A nanobody against a bacterial YCII-related domain

The starting design is a 120-residue nanobody that has no reliably modelled position on its target, a bacterial YCII-related domain-containing protein. All structures and binding outcomes here are predictions, with no measured affinities behind them. Residues are numbered sequentially along each chain, without an antibody numbering scheme.

Target: MHALAKRLTTEEIKRAWMGWFTKYGDKFTDSGNPFMPGKEVTSAEVKDLPHDKNAITGYSIIKAESMDEALKIAQDCPMITSMRVYEAATM

Starting nanobody: DVQLVESGGGLVQPGGSLRLSCAASGDISDIVRTGWYRQAPGKQRELVATIFINGSLQYADSVKGRFTISRDNAKNTVYLQMNSLRPEDTAVYYCNAKKLMSGGHLASYWGQGTLVTVSS

Folding the sequences together gives this model.
């Protein structure tokens, strides 16, 4: 997995993302934006969050029939590090 | 690096029709979706219709059955056919394209907008 990401050209990476958006693009209600470095606020303080490999660096919002569907979409993503998936409750 | 030019707006009576055009030029490779948004005075910009690279179409509930989005790939133009227009459709209509950039994020490109007024 990691060797594939290290060896890909810019064009090959873009084509992988194009494939993902072609397959699932109509599921996205918001394709998201990359995040600038973030901060954490508690009752006691405001702290800068690290913008390293473990930081959350962007978001997307999709409409899926189930969590299982959302997880399959996320697993097909060409991103290698990780993706955190949450279901927003319908009120 | 993508230029979008809307046209076709104007004044129309309720029940009338208009056809909006969004002509794209520049580096239009890797556009994954193109859509129409509208903004009425004092309101938030809202999605009207989208056409995706895979051919899927989506519409806001308020326009379903009255508006049709389509694409002419030879002219790099996306159309919005607006029928049975109502005063509530009065807004500035904007074309938006999402282009896939290196690194997997989508860049937004917007046109200048075209005004549609529906009034007796």
């Amino acid at each position: 997995m990691h060797a594939l990401a290290k060896r890909l050209t810019t064009e090959e990476i873009k084509r992988a993302w194009m494939g993902w958006f072609t397959k699932y693009g109509d599921k996205f209600t918001d394709s998201g934006n990359p995040f600038m470095p973030g901060k954490e606020v508690t009752s006691a303080e405001v702290k800068d969050l690290p913008h390293d490999k473990n930081a959350i660096t962007g978001y997307s919002i999709i409409k899926a029939e189930s969590m299982d569907e959302a997880l399959k979409i996320a697993q097909d993503c060409p991103m290698i590090t990780s993706m955190r998936v949450y279901e927003a409750a319908t009120m | 690096d993508v230029q979008l030019v809307e046209s076709g707006g104007g004044l129309v009576q309720p029940g009338g029709s208009l056809r909006l055009s969004c002509a794209a030029s520049g580096d239009i490779s890797d556009i994954v979706r193109t859509g129409w948004y509208r903004q009425a005075p004092g309101k938030q910009r809202e999605l009207v219709a989208t056409i995706f690279i895979n051919g899927s179409l989506q519409y806001a509930d308020s326009v379903k059955g009255r508006f049709t989005i389509s694409r002419d790939n030879a002219k790099n133009t996306v159309y919005l056919q607006m029928n049975s227009l109502r005063p509530e459709d009065t807004a500035v209509y904007y074309c938006n394209a999402k282009k896939l950039m290196s690194g997997g994020h989508l860049a937004s490109y917007w046109g200048q907008g075209t005004l549609v007024t529906v009034s007796s």

The first mutant combines S102D and H105P in CDR3. Of the starting design and this mutant, the better predicted binder is the starting design. The substitutions add a negative charge and stiffen the loop, but neither molecule settles convincingly on the target, so contacts cannot explain the difference.

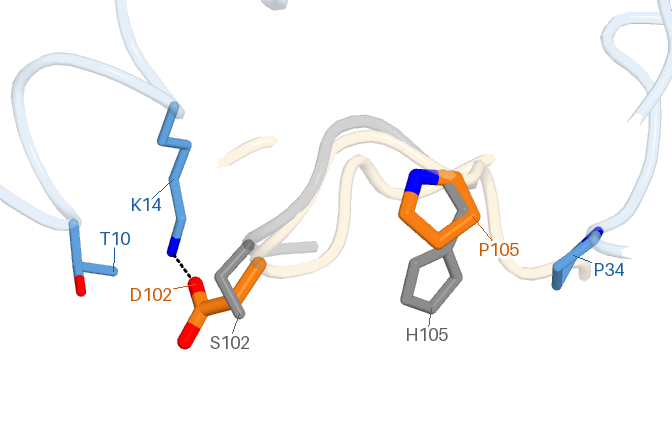
S102D and H105P near target T10, K14 and P34, with old side chains gray, new ones orange and target residues blue. Only one of the repeated predictions is pictured each time, with dashes for its possible hydrogen bonds; some don't hold up in repeat predictions, and the text doesn't count them.

With S56N in CDR2 and G104W in CDR3, predicted binding is enhanced, and a defined interface appears. N56 hydrogen-bonds to target D26. W104 puts a large ring where there was no side chain, lying against target W17, F21, N33, P34 and G58 and hydrogen-bonding to the backbone of S31 and Y59. It plausibly serves as an anchor, although the two substitutions share the credit. This mutant becomes the current lead.

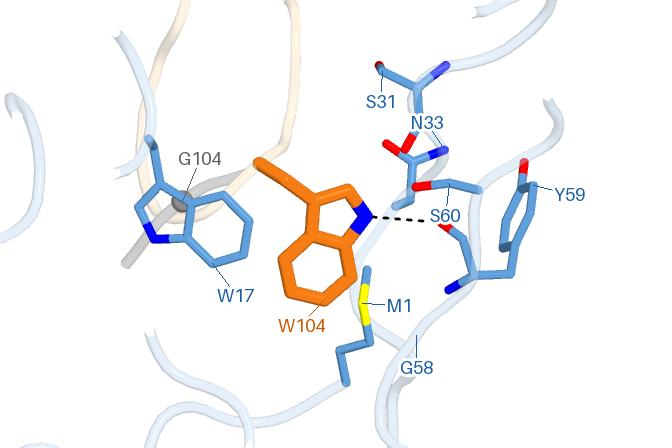
G104W among target W17, S31, N33, G58, Y59 and S60.

Following H105P alone, the modelled complex is more stable. The histidine's hydrogen bond to target N33 gives way to proline packing against P34. Binder L100 gains target K14, while W104 loses F21 and its bond to Y59. Proline may suit the loop now that W104 lies beside it, since the earlier mutant containing it had glycine there and also carried S102D. H105P is carried forward.

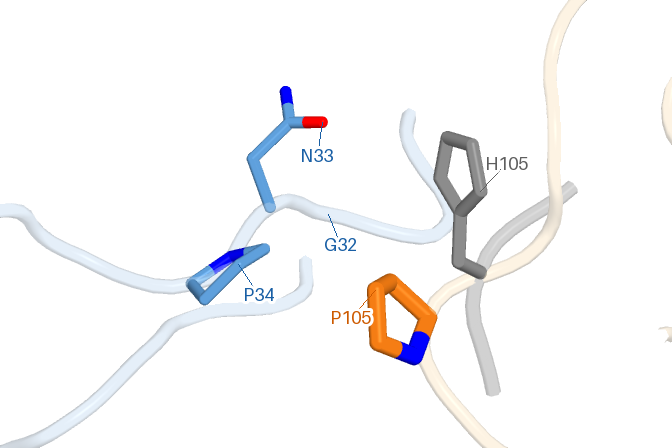
H105P beside target G32, N33 and P34.

After Q58N in CDR2 and L106P in CDR3, the target is expected to be bound far worse than by the current lead. Q58 had hydrogen-bonded to the backbone of target D26, and L106 had rested on F21 and S31. With a shorter amide and a more constrained loop, the binder no longer has a dependable placement, and the two effects cannot be separated.

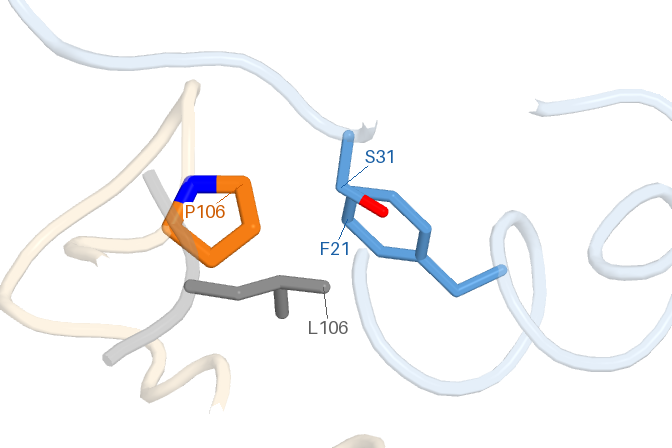
L106P with target F21 and S31.

Between the current lead and the CDR3 mutant M101F, G103R, L106F, the better predicted binder is the lead, by a wide margin. M101 and G103 only graze target K14 and W17, respectively, while L106 sits against F21 and S31. The mutant has no well-defined binding position. Its bulkier side chains may crowd the loop, but none can be singled out.

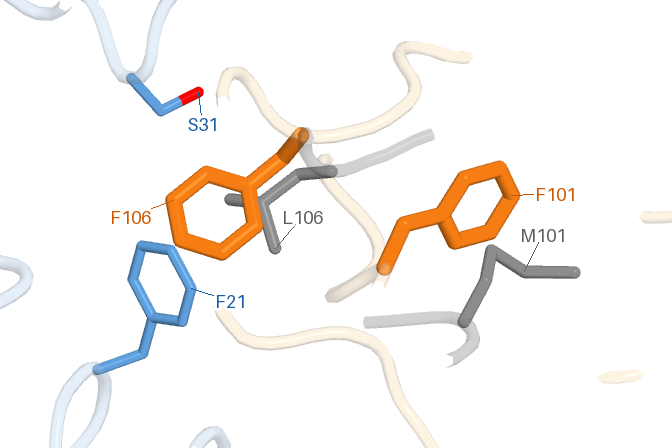
L106F and M101F, laid onto the earlier design's position, with target F21 and S31.

In the mutant with D30F in CDR1 and F52M in CDR2, computed binding is greatly diminished. Binder D30 had touched target K14 and M18 and formed a salt bridge with the lysine. F30 gives up that bridge and lies across E11, K14 and M18. F52 had covered target G25 and D26, whereas M52 only brushes F21 and G25. New contacts form elsewhere, but binder R33, N56 and Q58 lose their hydrogen bonds to target F28 and D26, which may contribute to the decline.

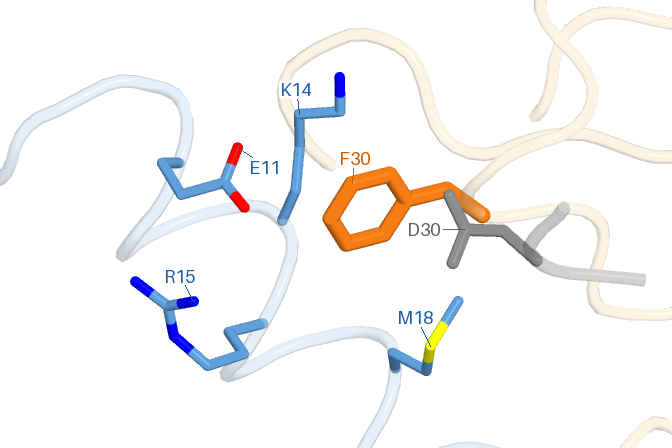
D30F against target E11, K14, R15 and M18.

Following D30F and R33E in CDR1 with L106P in CDR3, the predicted complex is much more stable. The binder shifts on the target. F30 replaces the salt bridge with packing along the helix at E11, K14, R15 and M18, where long side chains offer nonpolar surface even when their tips are charged. R33 had bonded to the backbone of target F28, while E33 bonds to both the backbone and side chain of S31, despite lying near the like charge of target D30. P106 keeps the leucine's contacts and adds G32, and binder F52 moves onto target F28, T29 and D30.

D30F and L106P each appeared in a poorer mutant, so their value probably depends on the accompanying residues. All three substitutions enter the current lead.

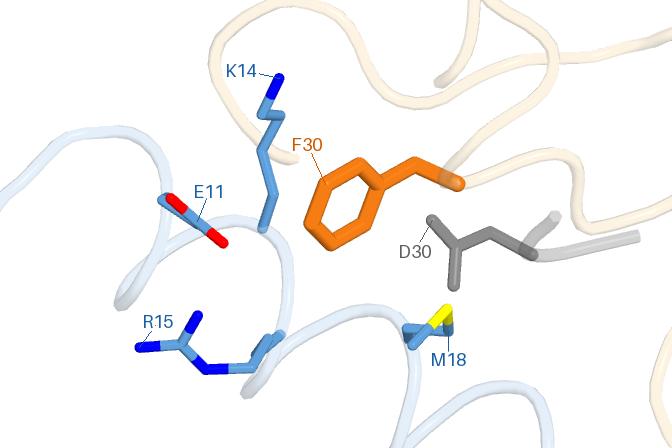
D30F beside the target helix at E11, K14, R15 and M18.

With F52M alone, the target is expected to be bound about as well as by the current lead. The flexible methionine keeps target F28 and exchanges T29 and D30 for F21 and G25. Binder N54 trades its hydrogen bond to target D26 for one to the backbone of T22. Either hydrophobic side chain appears to serve in this arrangement, and the lead keeps F52.

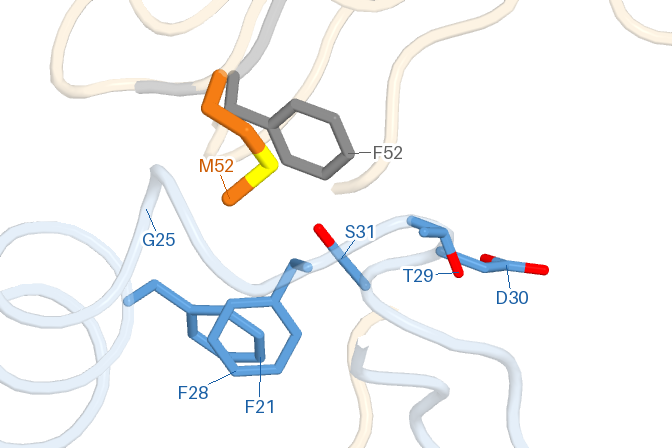
F52M among target F21, G25, F28, T29, D30 and S31.

Of the current lead and the mutant F52M, L100V, W104N, the lead is by far the better predicted binder. In the lead, W104 nestles among target W17, F21, G58, Y59 and M83 and hydrogen-bonds to S60. The small, polar N104 merely skims W17 and T57. V100 retains K14, W17 and F21 but falls short of M18, while M52 sits much as it did alone. Since F52M by itself is tolerated, the lost CDR3 packing is the likely cause.

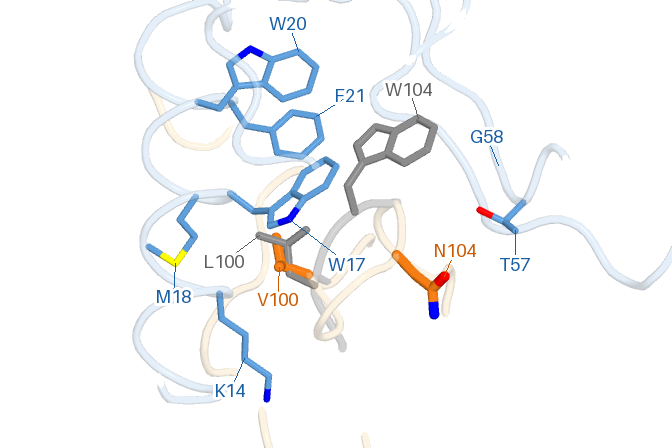
W104N and L100V with target K14, W17, M18, F21, T57 and G58.

Restoring two starting residues with N56S and P106L sharply diminishes predicted binding. N56 had lain against target G25 and D26 and bonded to the G25 backbone. Serine bonds to D26 but loses that packing. Leucine keeps F21 and S31 without reaching G32, and binder E33 loses its packing and backbone bond at target S31. The pair may loosen the fit along this stretch of the target.

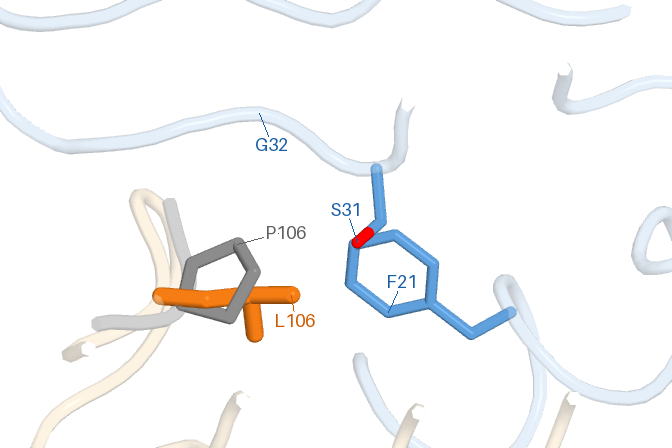
P106L with target F21, S31 and G32.

Following F52M with S102D, the modelled complex is about equally stable, and the current lead stays. M52 again moves from target T29 and D30 toward F21 and G25. Serine and aspartate at 102 both make only glancing contact with T10, I13 and K14. The new charge forms no salt bridge with the lysine, which suggests a peripheral position.

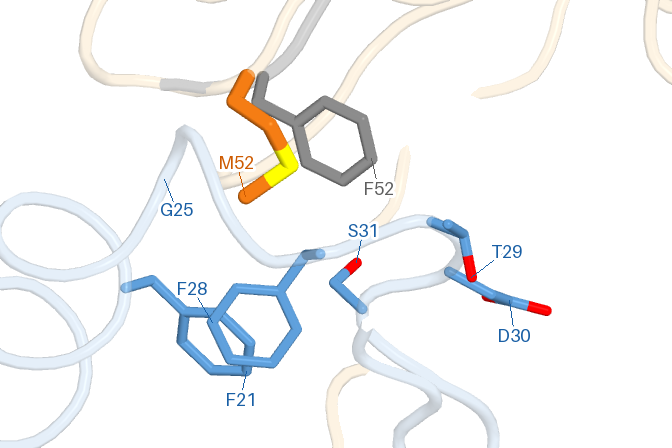
F52M near target F21, G25, F28, T29, D30 and S31.

After F30L and G103P, the target is expected to be bound worse than by the current lead. Leucine keeps target K14 and M18 but misses E11 and R15. Proline presses against I13 and W17, which glycine hardly reached, yet binder L100 loses K14. Reduced coverage of the helix or a stiffer CDR3 could each account for the result.

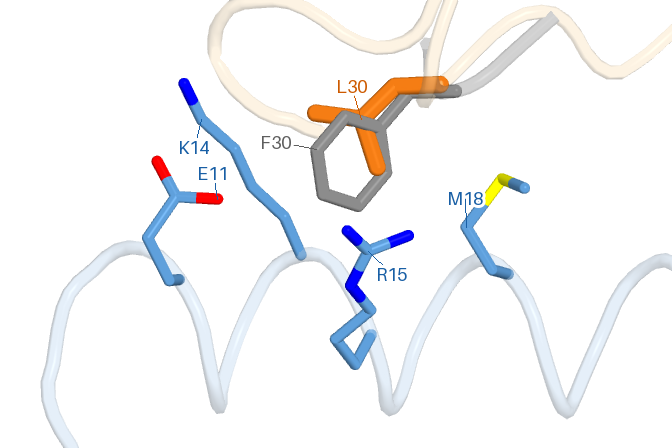
F30L against target E11, K14, R15 and M18.

Comparing the current lead with the mutant L100V, P106W, the prediction strongly favors the lead. Valine again loses target M18. W106 keeps the proline's contacts with F21, S31 and G32 and adds a hydrogen bond to the G32 backbone, but binder E33 loses its packing and backbone bond at S31. The same loss accompanied leucine at 106, hinting that compact proline lets E33 sit properly in this arrangement.

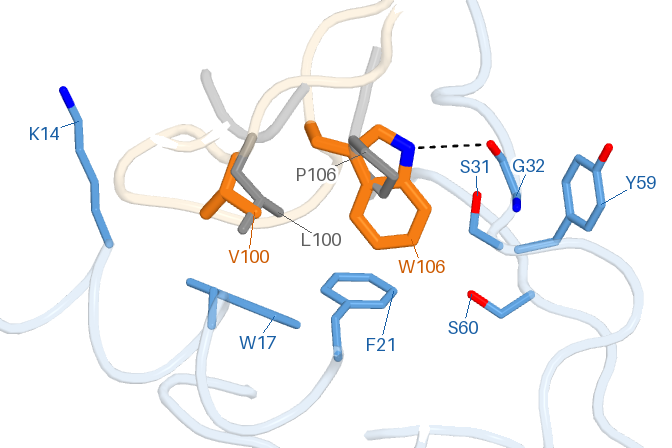
P106W and L100V with target K14, W17, F21, S31 and G32.

With E33S and N56Y, computed binding is diminished. Serine removes the like-charge pairing with target D30, but gives up the glutamate's hydrogen bonds and scarcely reaches S31. Tyrosine still covers G25 and D26 without the asparagine's backbone bond, and binder F52 and I53 also lose packing. These losses seem to outweigh any relief of repulsion.

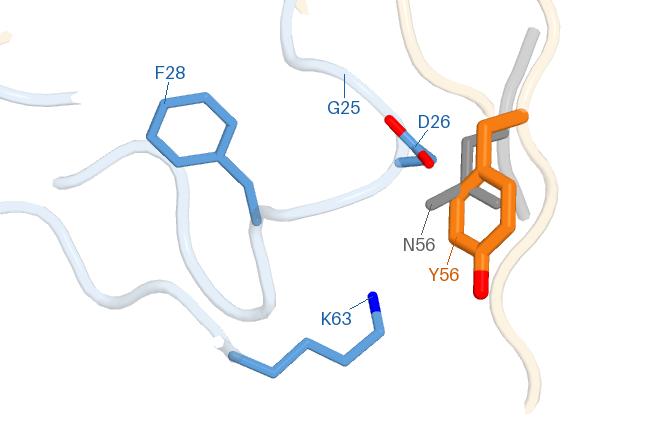
N56Y with target G25, D26, F28 and K63.

Following Q58N alone, the predicted complex is about as stable as that of the current lead. Glutamine rests on target T29, while the shorter asparagine only grazes F28 and T29. That contact appears to matter little in this arrangement, and the lead keeps Q58.

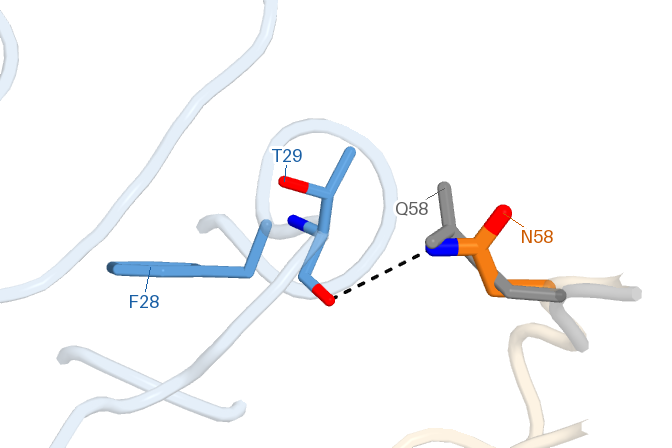
Q58N beside target F28 and T29.

After the reversions F30D, W104G and P106L, the target is expected to be bound far worse than by the current lead. Binder D30 recovers its salt bridge with target K14 and still touches M18, but leaves E11 and R15. G104 makes only faint contact with W17, vacating the tryptophan's site, and L106 loses G32. The restored bridge apparently cannot make up for so much lost packing.

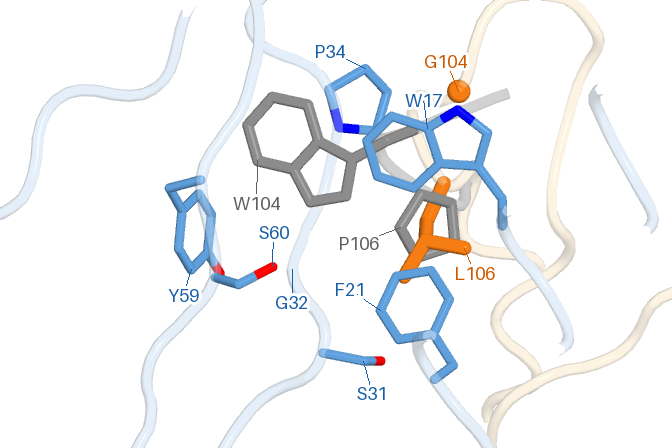
P106L and W104G with target W17, F21, S31, G32, P34, Y59 and S60.

The best design overall carries D30F, R33E, S56N, G104W, H105P and L106P. Its predicted binding is far better than that of the start, and its interface is modelled with moderate confidence.

Final nanobody: DVQLVESGGGLVQPGGSLRLSCAASGDISFIVETGWYRQAPGKQRELVATIFINGNLQYADSVKGRFTISRDNAKNTVYLQMNSLRPEDTAVYYCNAKKLMSGWPPASYWGQGTLVTVSS

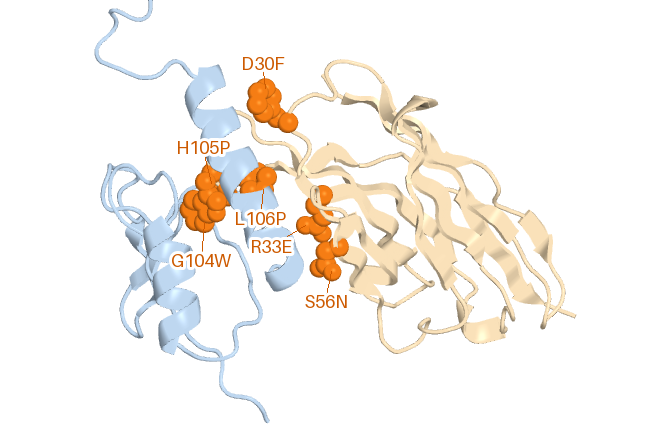
The whole final complex, with the target pale blue, the binder pale orange and side chains that differ from the start as orange spheres.

The predictions favor a binder that covers the target's helical face around K14, W17, M18 and F21 with nonpolar side chains and grips the neighboring loops. Tryptophan at binder position 104 reaches from W17 and F21 to Y59 and M83, while leucine at 100 and phenylalanine at 30 lie along the helix. Prolines at 105 and 106 fit against the target loop from S31 to P34. Hydrogen bonds come from binder E33 to target S31 and from N54 and N56 to the G25 and D26 region, and binder K98 forms a salt bridge with target D30.

There is latitude for phenylalanine or methionine at 52, glutamine or asparagine at 58, and serine or aspartate at 102. The predictions disfavor smaller side chains at 30, 100 and 104, bulkier replacements for P106, and loss of the hydrogen bonds made by E33 and N56. Those preferences are inferred from combined substitutions, so they apply most safely to this arrangement as a whole.